# Exploring the interface of a TsaE minibinder

The target is the tRNA threonylcarbamoyladenosine biosynthesis protein TsaE from Flavobacterium kingsejongi.

Target sequence: MEIEFRLDTITKVADQIIANHPKKIILFHGPMGVGKTTLIKALTKALGVTDATSSPTFSLVNEYQTKDNGTIYHFDLYRLQKEEEAYDMGIDEYLYSDEICLIEWPEKIPNLIPEDHTTITLKITTDNQRYLLMK

Starting binder sequence: NEKEERARKAYKKAKRMYRNIEYSEKALAKVEKNEGKGSKFYKALLKRLKQMKKDLAQFIADYLASQ

Backbone model:
Amino acid sequence: MEIEFRLDTITKVADQIIANHPKKIILFHGPMGVGKTTLIKALTKALGVTDATSSPTFSLVNEYQTKDNGTIYHFDLYRLQKEEEAYDMGIDEYLYSDEICLIEWPEKIPNLIPEDHTTITLKITTDNQRYLLMK
Amino acid sequence: NEKEERARKAYKKAKRMYRNIEYSEKALAKVEKNEGKGSKFYKALLKRLKQMKKDLAQFIADYLASQ
């Protein structure tokens, strides 16, 4: 799936992603400032997360509850120094949980990512325009 | 019936535990290739993988004992 969009339409982009049946593990690639976190926030809202129930579990992972008693994990691995550190914190327990995992900077854990995943790549095309590739 | 539902739940759990063992085995192979068997990371993965295999064997044994 490919989408050209403006950031002000990101709620519609989130709905299109969900309609295309992503895997439980979703990897987000793209440069800093491209809109990965903004898209993740739109996705969590579309999946039924309320901001009042969200709380961080550890510095690298945020845990959210959905209205249907589901769980969503959001990982921002930008500050991760060594992949081994993520493993020591137990990232595999989250990845193996069958809960939705939204992962920014997945390049930081190349050996630990399960094969059964969806990749979302974001690029800046113009000042206000983005390109999304979902595989 | 209740017996069929217990069997379905046990099967789903065992299947998930087995899948997670396969994921961990693939991670171990990648870390071996990239860092070698002497690395701290490889040894940590191997230790947890062995525990996962023991947990699956124990789960199966407990299920069979409950029949």

Every structure and binding effect described here is a computed prediction, and none comes from a measurement.

## Round 1

We begin with p.Arg19Asn, p.Tyr23Trp and p.Phe41Val in the binder. Predicted call: sharply reduced binding.

In the starting design, Arg19 on the first helix forms a salt bridge with the target's Asp98, while Tyr23 rests against the target's Tyr96 and Pro114. Phe41, on the second helix, lies against the target's Glu83, Glu84, Tyr87 and Leu112. The variant cannot be placed reliably, so the lost charge, larger ring and shrunken hydrophobic side chain are all suspects. The starting design remains the current lead.

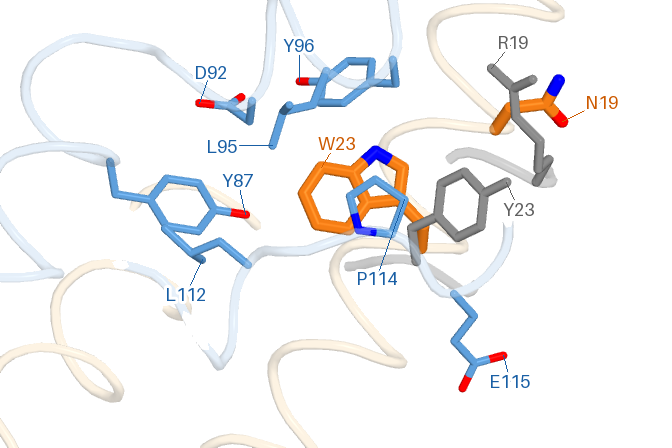
Close-up of p.Tyr23Trp and p.Arg19Asn with the target's Tyr96 and Pro114, showing old side chains in gray, new ones in orange and target residues in blue. Here and below, any dashes link polar atoms that lie close in one sampled model; the text goes by what most predictions agree on, which may be fewer bonds.

## Round 2

Summary for p.Lys26Ser with p.Lys40Arg: a predicted improvement.

Lys40, on the binder's second helix, simply rests against the target's Glu84. Arg40 keeps that contact and forms salt bridges with both Glu84 and Asp88, plausibly because its broad guanidinium group can span neighboring carboxylates. Ser26 gives up a salt bridge to the target's Glu115, but the binder's Lys30 picks one up, and its Ser24 gains a backbone hydrogen bond with the target's Tyr96. Both substitutions enter the current lead.

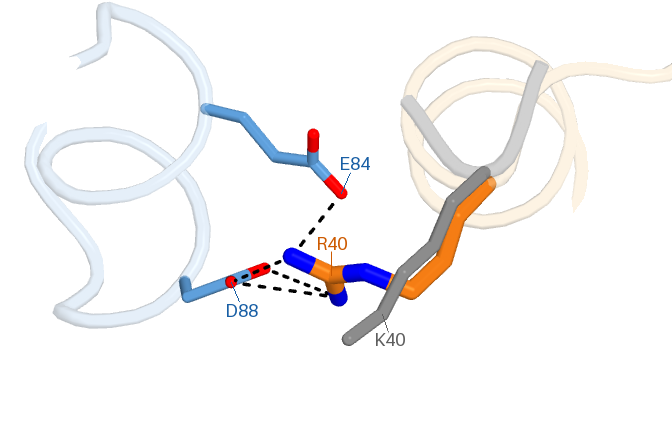
The p.Lys40Arg substitution beside the target's Glu84 and Asp88.

## Round 3

Predicted binding by the p.Arg40Tyr, p.Phe41Tyr variant falls far short of the current lead's.

No dependable pose emerges. Tyrosine at 40 lacks the charge that pairs with the target's Glu84 and Asp88, and tyrosine at 41 adds a hydroxyl to a closely surrounded ring. Either could be costly, and neither is kept.

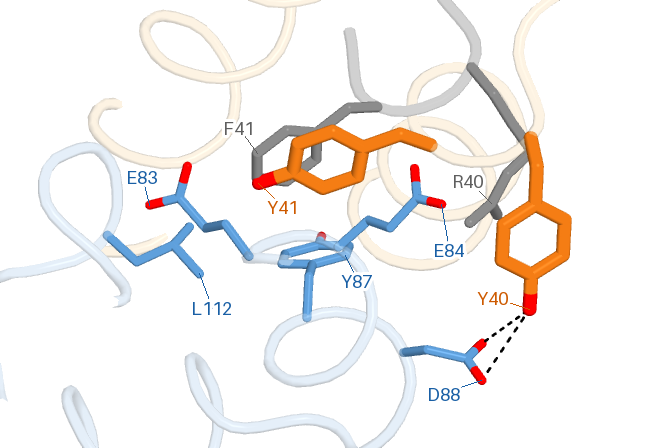
The p.Phe41Tyr and p.Arg40Tyr substitutions with the target's Glu84, Tyr87 and Asp88.

## Round 4

p.Asn20Leu plus p.Leu45Met: a worse binder in the model.

Asn20, on the binder's first helix, hydrogen-bonds to the backbone of the target's Tyr96. Leucine touches Tyr96 and Asp92 but has no polar group to make that bond. Nearby, the binder's Arg19 loses its salt bridge and Ser24 its hydrogen bond. Met45 rests on the target's Tyr87 just as leucine does, so position 20 seems the likelier cause. The pair is dropped.

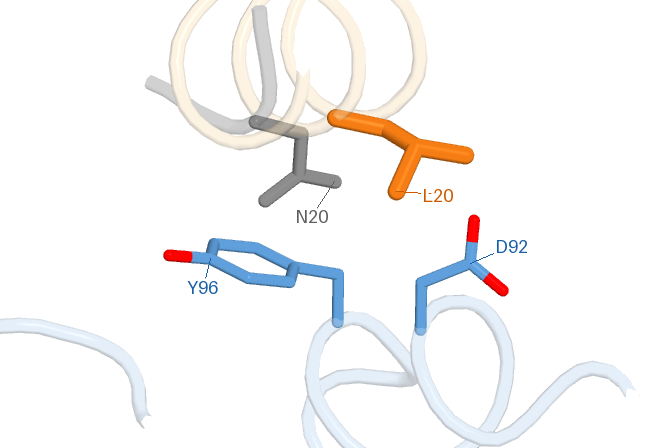
The p.Asn20Leu substitution near the target's Asp92 and Tyr96.

## Round 5

Our calculations indicate that p.Asn20Met, p.Arg40His and p.Phe41Tyr together strongly disfavor complex formation with the target.

Met20 also forfeits the bond to the target's Tyr96 backbone. His40 hydrogen-bonds to the target's Glu84, but both salt bridges are gone. Tyr41 gains a hydrogen bond to the target's Glu83 while losing touch with Leu112. The new polar contacts apparently fail to cover the losses, and the current lead stands.

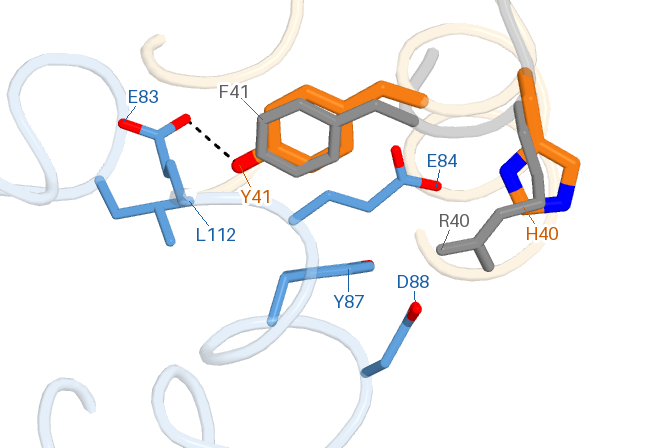
The p.Phe41Tyr and p.Arg40His substitutions among the target's Glu83, Glu84, Asp88 and Leu112.

## Round 6

Next come p.Asn34Gln and p.Leu45Met. Predicted call: enhanced binding.

Gln34, late in the binder's first helix, preserves asparagine's hydrogen bond to the target's Asn111. Met45 preserves the contact with the target's Tyr87, although the binder's Ala44 loses its own. Longer, more flexible side chains may fit better, but the contacts do not explain the gain. Both join the current lead, adding to the suspicion that Leu20 caused the decline in round 4.

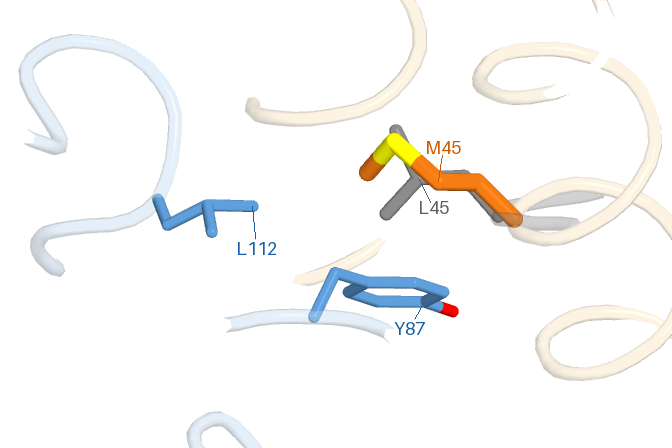
The p.Leu45Met substitution with the target's Tyr87 and Leu112.

## Round 7

Summary for p.Gln34Asn, p.Arg40Thr and p.Met45His: a major predicted setback.

Asn34 still bonds to the target's Asn111. Thr40, short and neutral, offers the target's Glu84 a hydrogen bond in place of arginine's salt bridges. His45 still meets the target's Tyr87, but with a more polar, less pliable side chain. Lost charge pairing is a reasonable explanation, though it is not isolated here. All three are discarded.

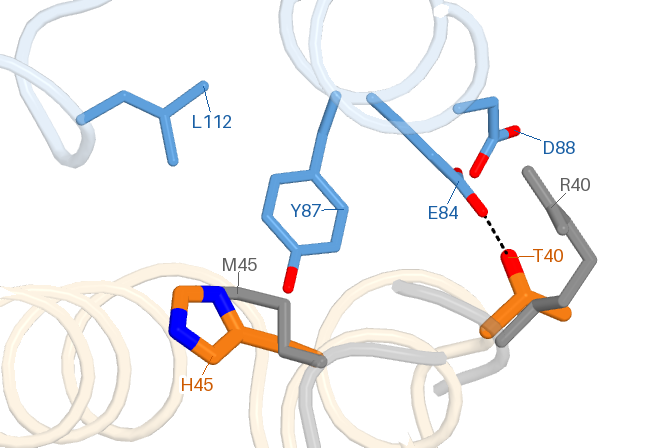
The p.Arg40Thr and p.Met45His substitutions facing the target's Glu84, Tyr87 and Asp88.

## Round 8

With p.Arg16Asp, p.Ala27Leu and p.Val31Thr, computed binding trails that of the current lead by a wide margin.

All three sit on the binder's first helix. Arg16 only grazes the target's Asp98, Ala27 grazes its Asn111 and Leu112, and Val31 rests on Asn111. The variant has no trustworthy pose and is set aside. Aspartate might repel Asp98, leucine might crowd the interface, and threonine makes a nonpolar contact more polar.

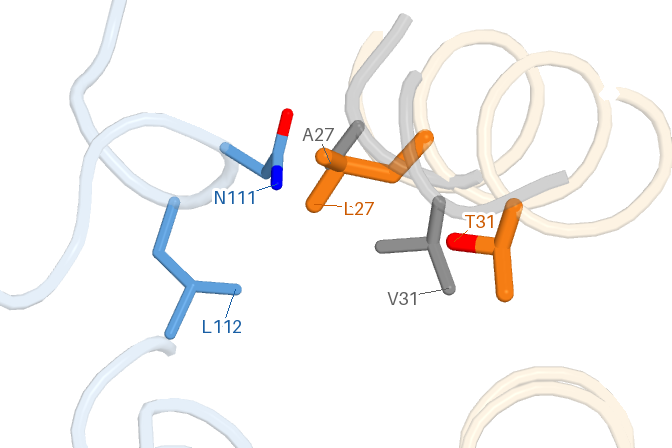
The p.Ala27Leu and p.Val31Thr substitutions near the target's Asn111 and Leu112.

## Round 9

p.Tyr23Asp plus p.Phe41Val: a much worse binder, by prediction.

This removes an aromatic ring from each binder helix, and the model finds no convincing placement. Aspartate is probably too short to cover the target's Tyr96 and Pro114, and valine too small to span the patch from its Glu83 to Leu112. The current lead is unchanged.

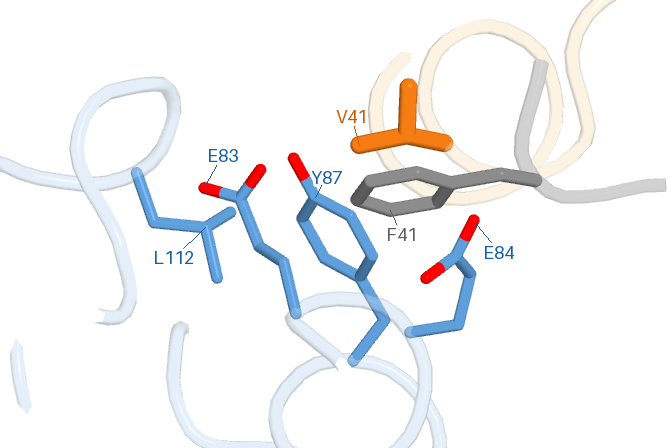
The p.Phe41Val substitution with the target's Glu83, Glu84, Tyr87 and Leu112.

## Round 10

Our calculations indicate that p.Met17Gln, p.Tyr23Arg and p.Ser24Ala together favor complex formation with the target.

Arg23 lies against the target's Tyr96 and Pro114 as tyrosine does, so a ring seems unnecessary there. Ala24 retains the backbone hydrogen bond with Tyr96, and alanine generally suits a helix better than serine. Position 17 has no lasting target contact either way. The binder's Arg16 settles against the target's Asp98, while Arg19 loses its bond to the Tyr96 backbone. No single change clearly accounts for the gain, and all three enter the current lead.

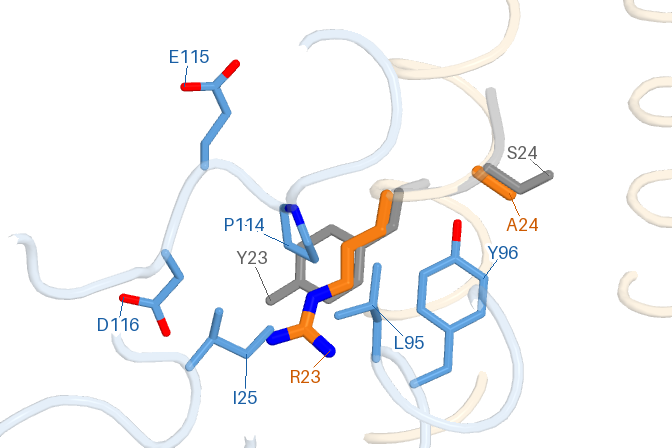
The p.Tyr23Arg and p.Ser24Ala substitutions beside the target's Tyr96 and Pro114.

## Round 11

This round combines p.Gly36Pro, p.Gly38Asn and p.Phe41Leu. Predicted call: greatly reduced binding.

Positions 36 and 38 lie in the loop between the binder's helices and make no sustained target contact before or after, though replacing glycines could strain the turn. Leu41 still reaches the target's Glu84 and Tyr87 but misses Glu83 and Leu112. The binder's Met45 picks up Leu112, apparently without making up the difference. None is carried forward.

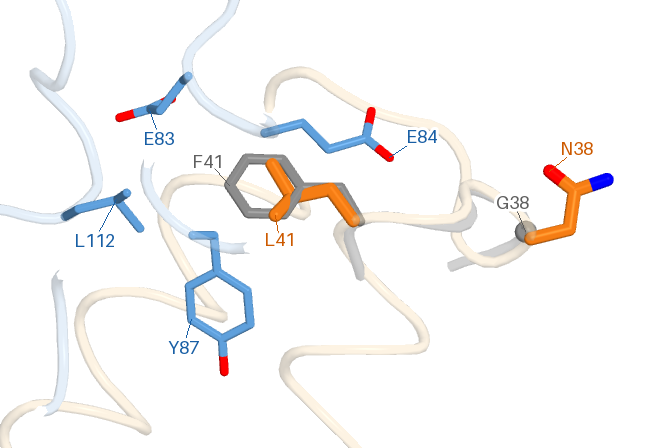
The p.Phe41Leu and p.Gly38Asn substitutions with the target's Glu83, Tyr87 and Leu112.

## Round 12

Summary for p.Arg23Glu with p.Gln34Asn: a predicted setback.

Glu23 keeps the contacts with the target's Tyr96 and Pro114 and adds hydrogen bonds to the backbone of its Glu115 and Asp116. The binder's Ser26 also bonds to Glu115, and Asn34 still bonds to the target's Asn111. These contacts do not explain the decline. Negative charge near acidic target residues may be responsible, as may the shorter side chain at 34. The current lead holds.

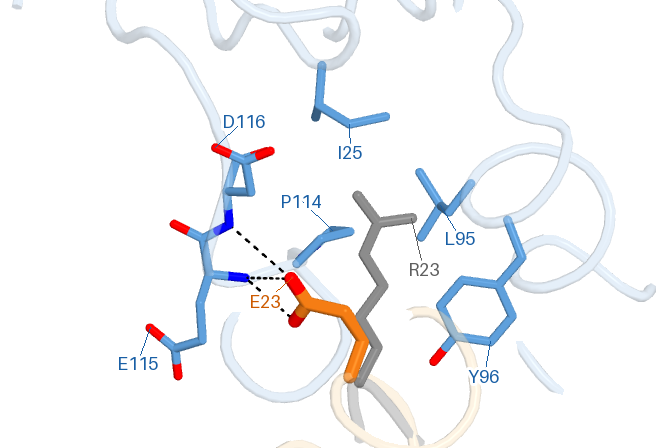
The p.Arg23Glu substitution near the target's Tyr96, Pro114, Glu115 and Asp116.

## Round 13

Modelled binding by the p.Ala27Pro, p.Phe41Leu variant is far below that of the current lead.

Ala27 only brushes the target's Asn111, but it sits within the binder's first helix, where proline would break the backbone hydrogen-bonding pattern. Leucine again removes the broad ring at 41. Without a reliable pose, both explanations remain inferences, and neither substitution stays.

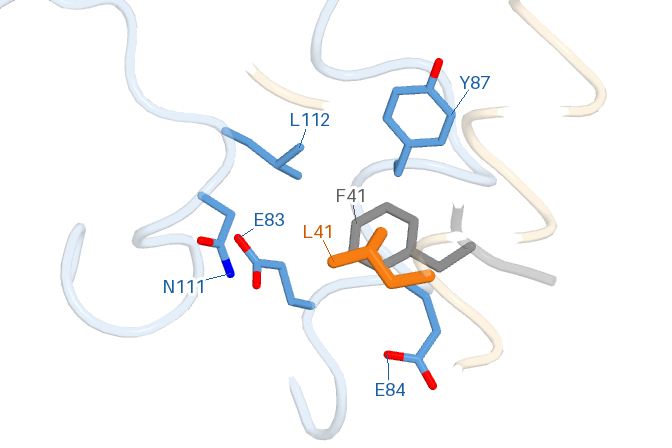
The p.Phe41Leu substitution with the target's Glu83, Glu84, Tyr87 and Leu112.

## Round 14

p.Asn20Leu plus p.Ala65Lys: a far weaker predicted binder.

Ala65, near the end of the binder's second helix, has no regular contact with the target. Leu20 again removes the amide that bonds to the target's Tyr96 backbone, making it the more obvious suspect. The variant's placement is uncertain, however, and Lys65 could contribute. Both are dropped.

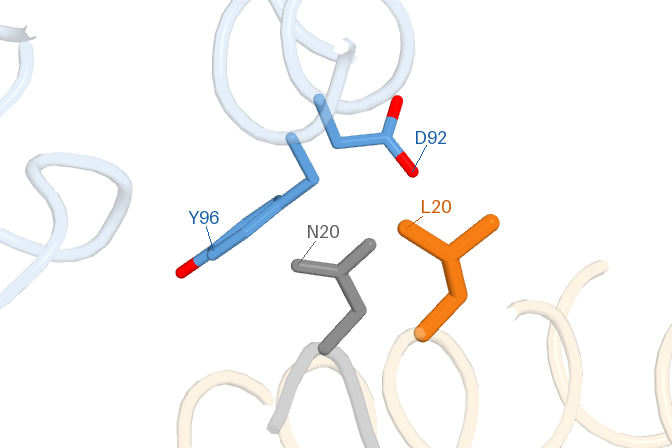
The p.Asn20Leu substitution beside the target's Asp92 and Tyr96.

## Round 15

Our calculations indicate that p.Asn20Leu with p.Phe41Leu heavily disfavors complex formation with the target.

The binder gives up both the amide facing the target's Tyr96 and the ring against its Tyr87 and Leu112. No credible pose results, which suggests that hydrophobicity alone cannot replace a specific bond or shape. The current lead stays.

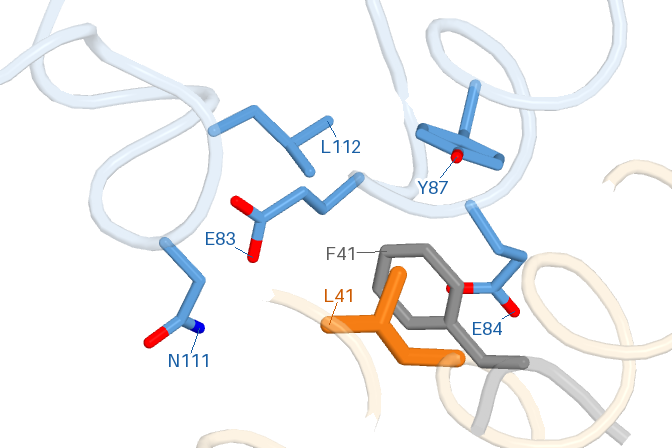
The p.Phe41Leu substitution amid the target's Glu84, Tyr87 and Leu112.

## Round 16

Here we look at p.Glu35Asn with p.Phe41Leu. Predicted call: much weaker binding.

Glu35, at the end of the binder's first helix, makes no steady target contact, although it sits near the target's like-charged Glu84 in round 2. Any benefit from neutralizing it is hidden, as the variant has no dependable pose. The recurring loss of Phe41 is the likelier cause, and the pair is discarded.

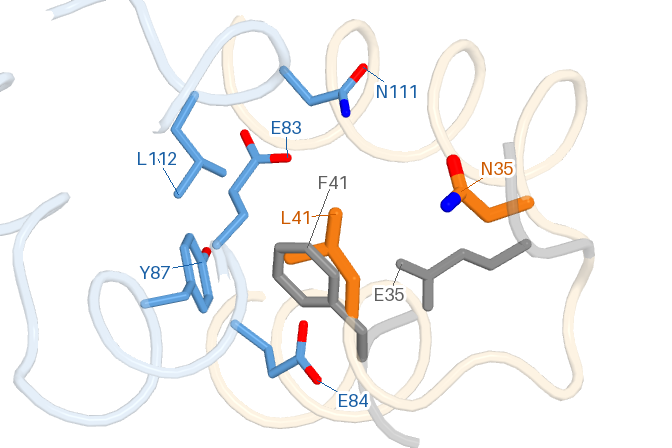
The p.Phe41Leu and p.Glu35Asn substitutions with the target's Glu83, Glu84 and Tyr87.

## Round 17

Summary for p.Ser26Lys with p.Ala27Pro: a large predicted setback.

Lys26 restores its salt bridge to the target's Glu115, and the binder's Arg16 and Arg23 form bridges to the target's Asp98. Pro27, like alanine, hardly touches the target. Yet the binder's Asn20 and Ala24 lose their hydrogen bonds with the target's Tyr96, and Arg23 leaves its Pro114. Proline may distort the helix enough to outweigh the added salt bridges. Neither change is kept.

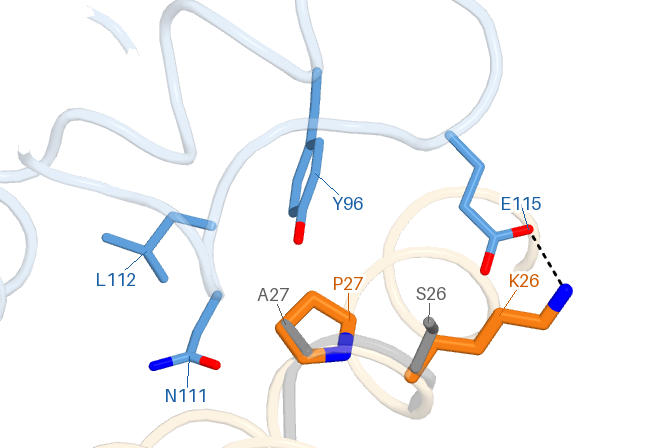
The p.Ser26Lys and p.Ala27Pro substitutions near the target's Tyr96, Asn111 and Glu115.

## Round 18

Predicted binding by the p.Arg16His, p.Ala27Leu, p.Gln34Tyr variant lags far behind the current lead's.

Histidine is shorter and less readily charged than the arginine resting on the target's Asp98. Leu27 and Tyr34 both add bulk near the target's Asn111, and Tyr34 removes the amide that bonds to it. The model cannot place the variant reliably, so the cause stays open, and none is retained.

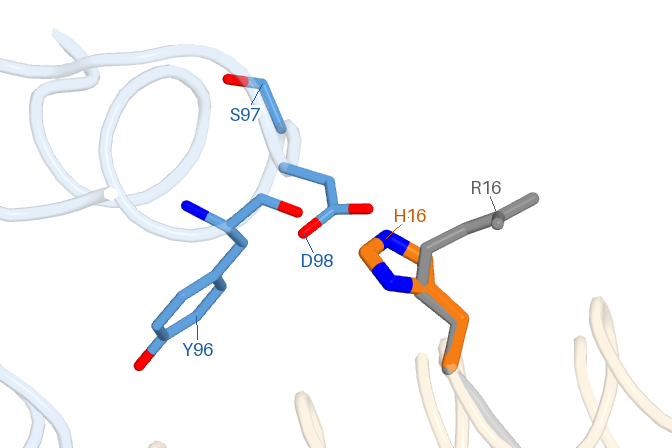
The p.Arg16His substitution near the target's Tyr96, Ser97 and Asp98, with the variant laid onto the earlier design's pose.

## The resulting design

The best design overall comes from round 10 and carries p.Met17Gln, p.Tyr23Arg, p.Ser24Ala, p.Lys26Ser, p.Asn34Gln, p.Lys40Arg and p.Leu45Met. Its interface is confidently modelled, and its predicted binding is far better than the starting design's.

Final binder sequence: NEKEERARKAYKKAKRQYRNIERAESALAKVEKQEGKGSRFYKAMLKRLKQMKKDLAQFIADYLASQ

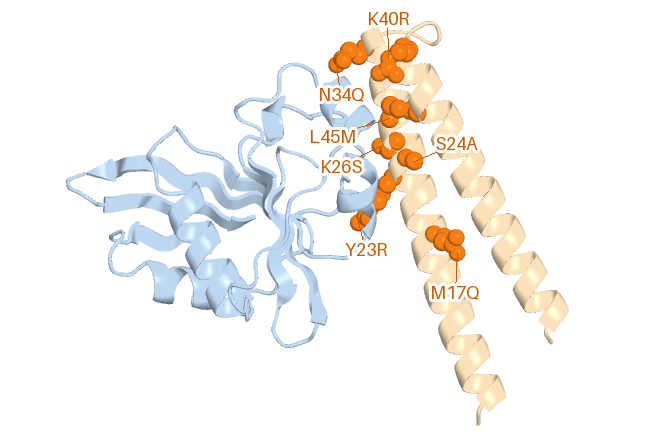
The whole final complex, with the target in pale blue, the binder in pale orange and side chains that differ from the start as orange spheres.

## What this target wants

The predictions favor nonpolar contact with the target's two tyrosines, bordered by positive charge. Around the target's Tyr87, they favor the binder's Phe41, with methionine at 45. Around the target's Tyr96, they favor Asn20 for its hydrogen bond, a long side chain such as arginine at 23, a small one at 24, and Met52.

The binder's Arg19, Lys30, Arg40 and Arg48 pair with the target's Asp98, Glu115, Glu84/Asp88 and Asp92, respectively. Near the target's Asn111, the favored arrangement is the binder's small Ala27, nonpolar Val31 and hydrogen-bonding Gln34.

The predictions argue against replacing the binder's Phe41 or Arg40, making position 20 hydrophobic, putting leucine or proline at 27, and introducing acids at 16 or 23. Because every round changes several residues, these preferences are inferred from combinations, with the most repeated support for keeping Phe41.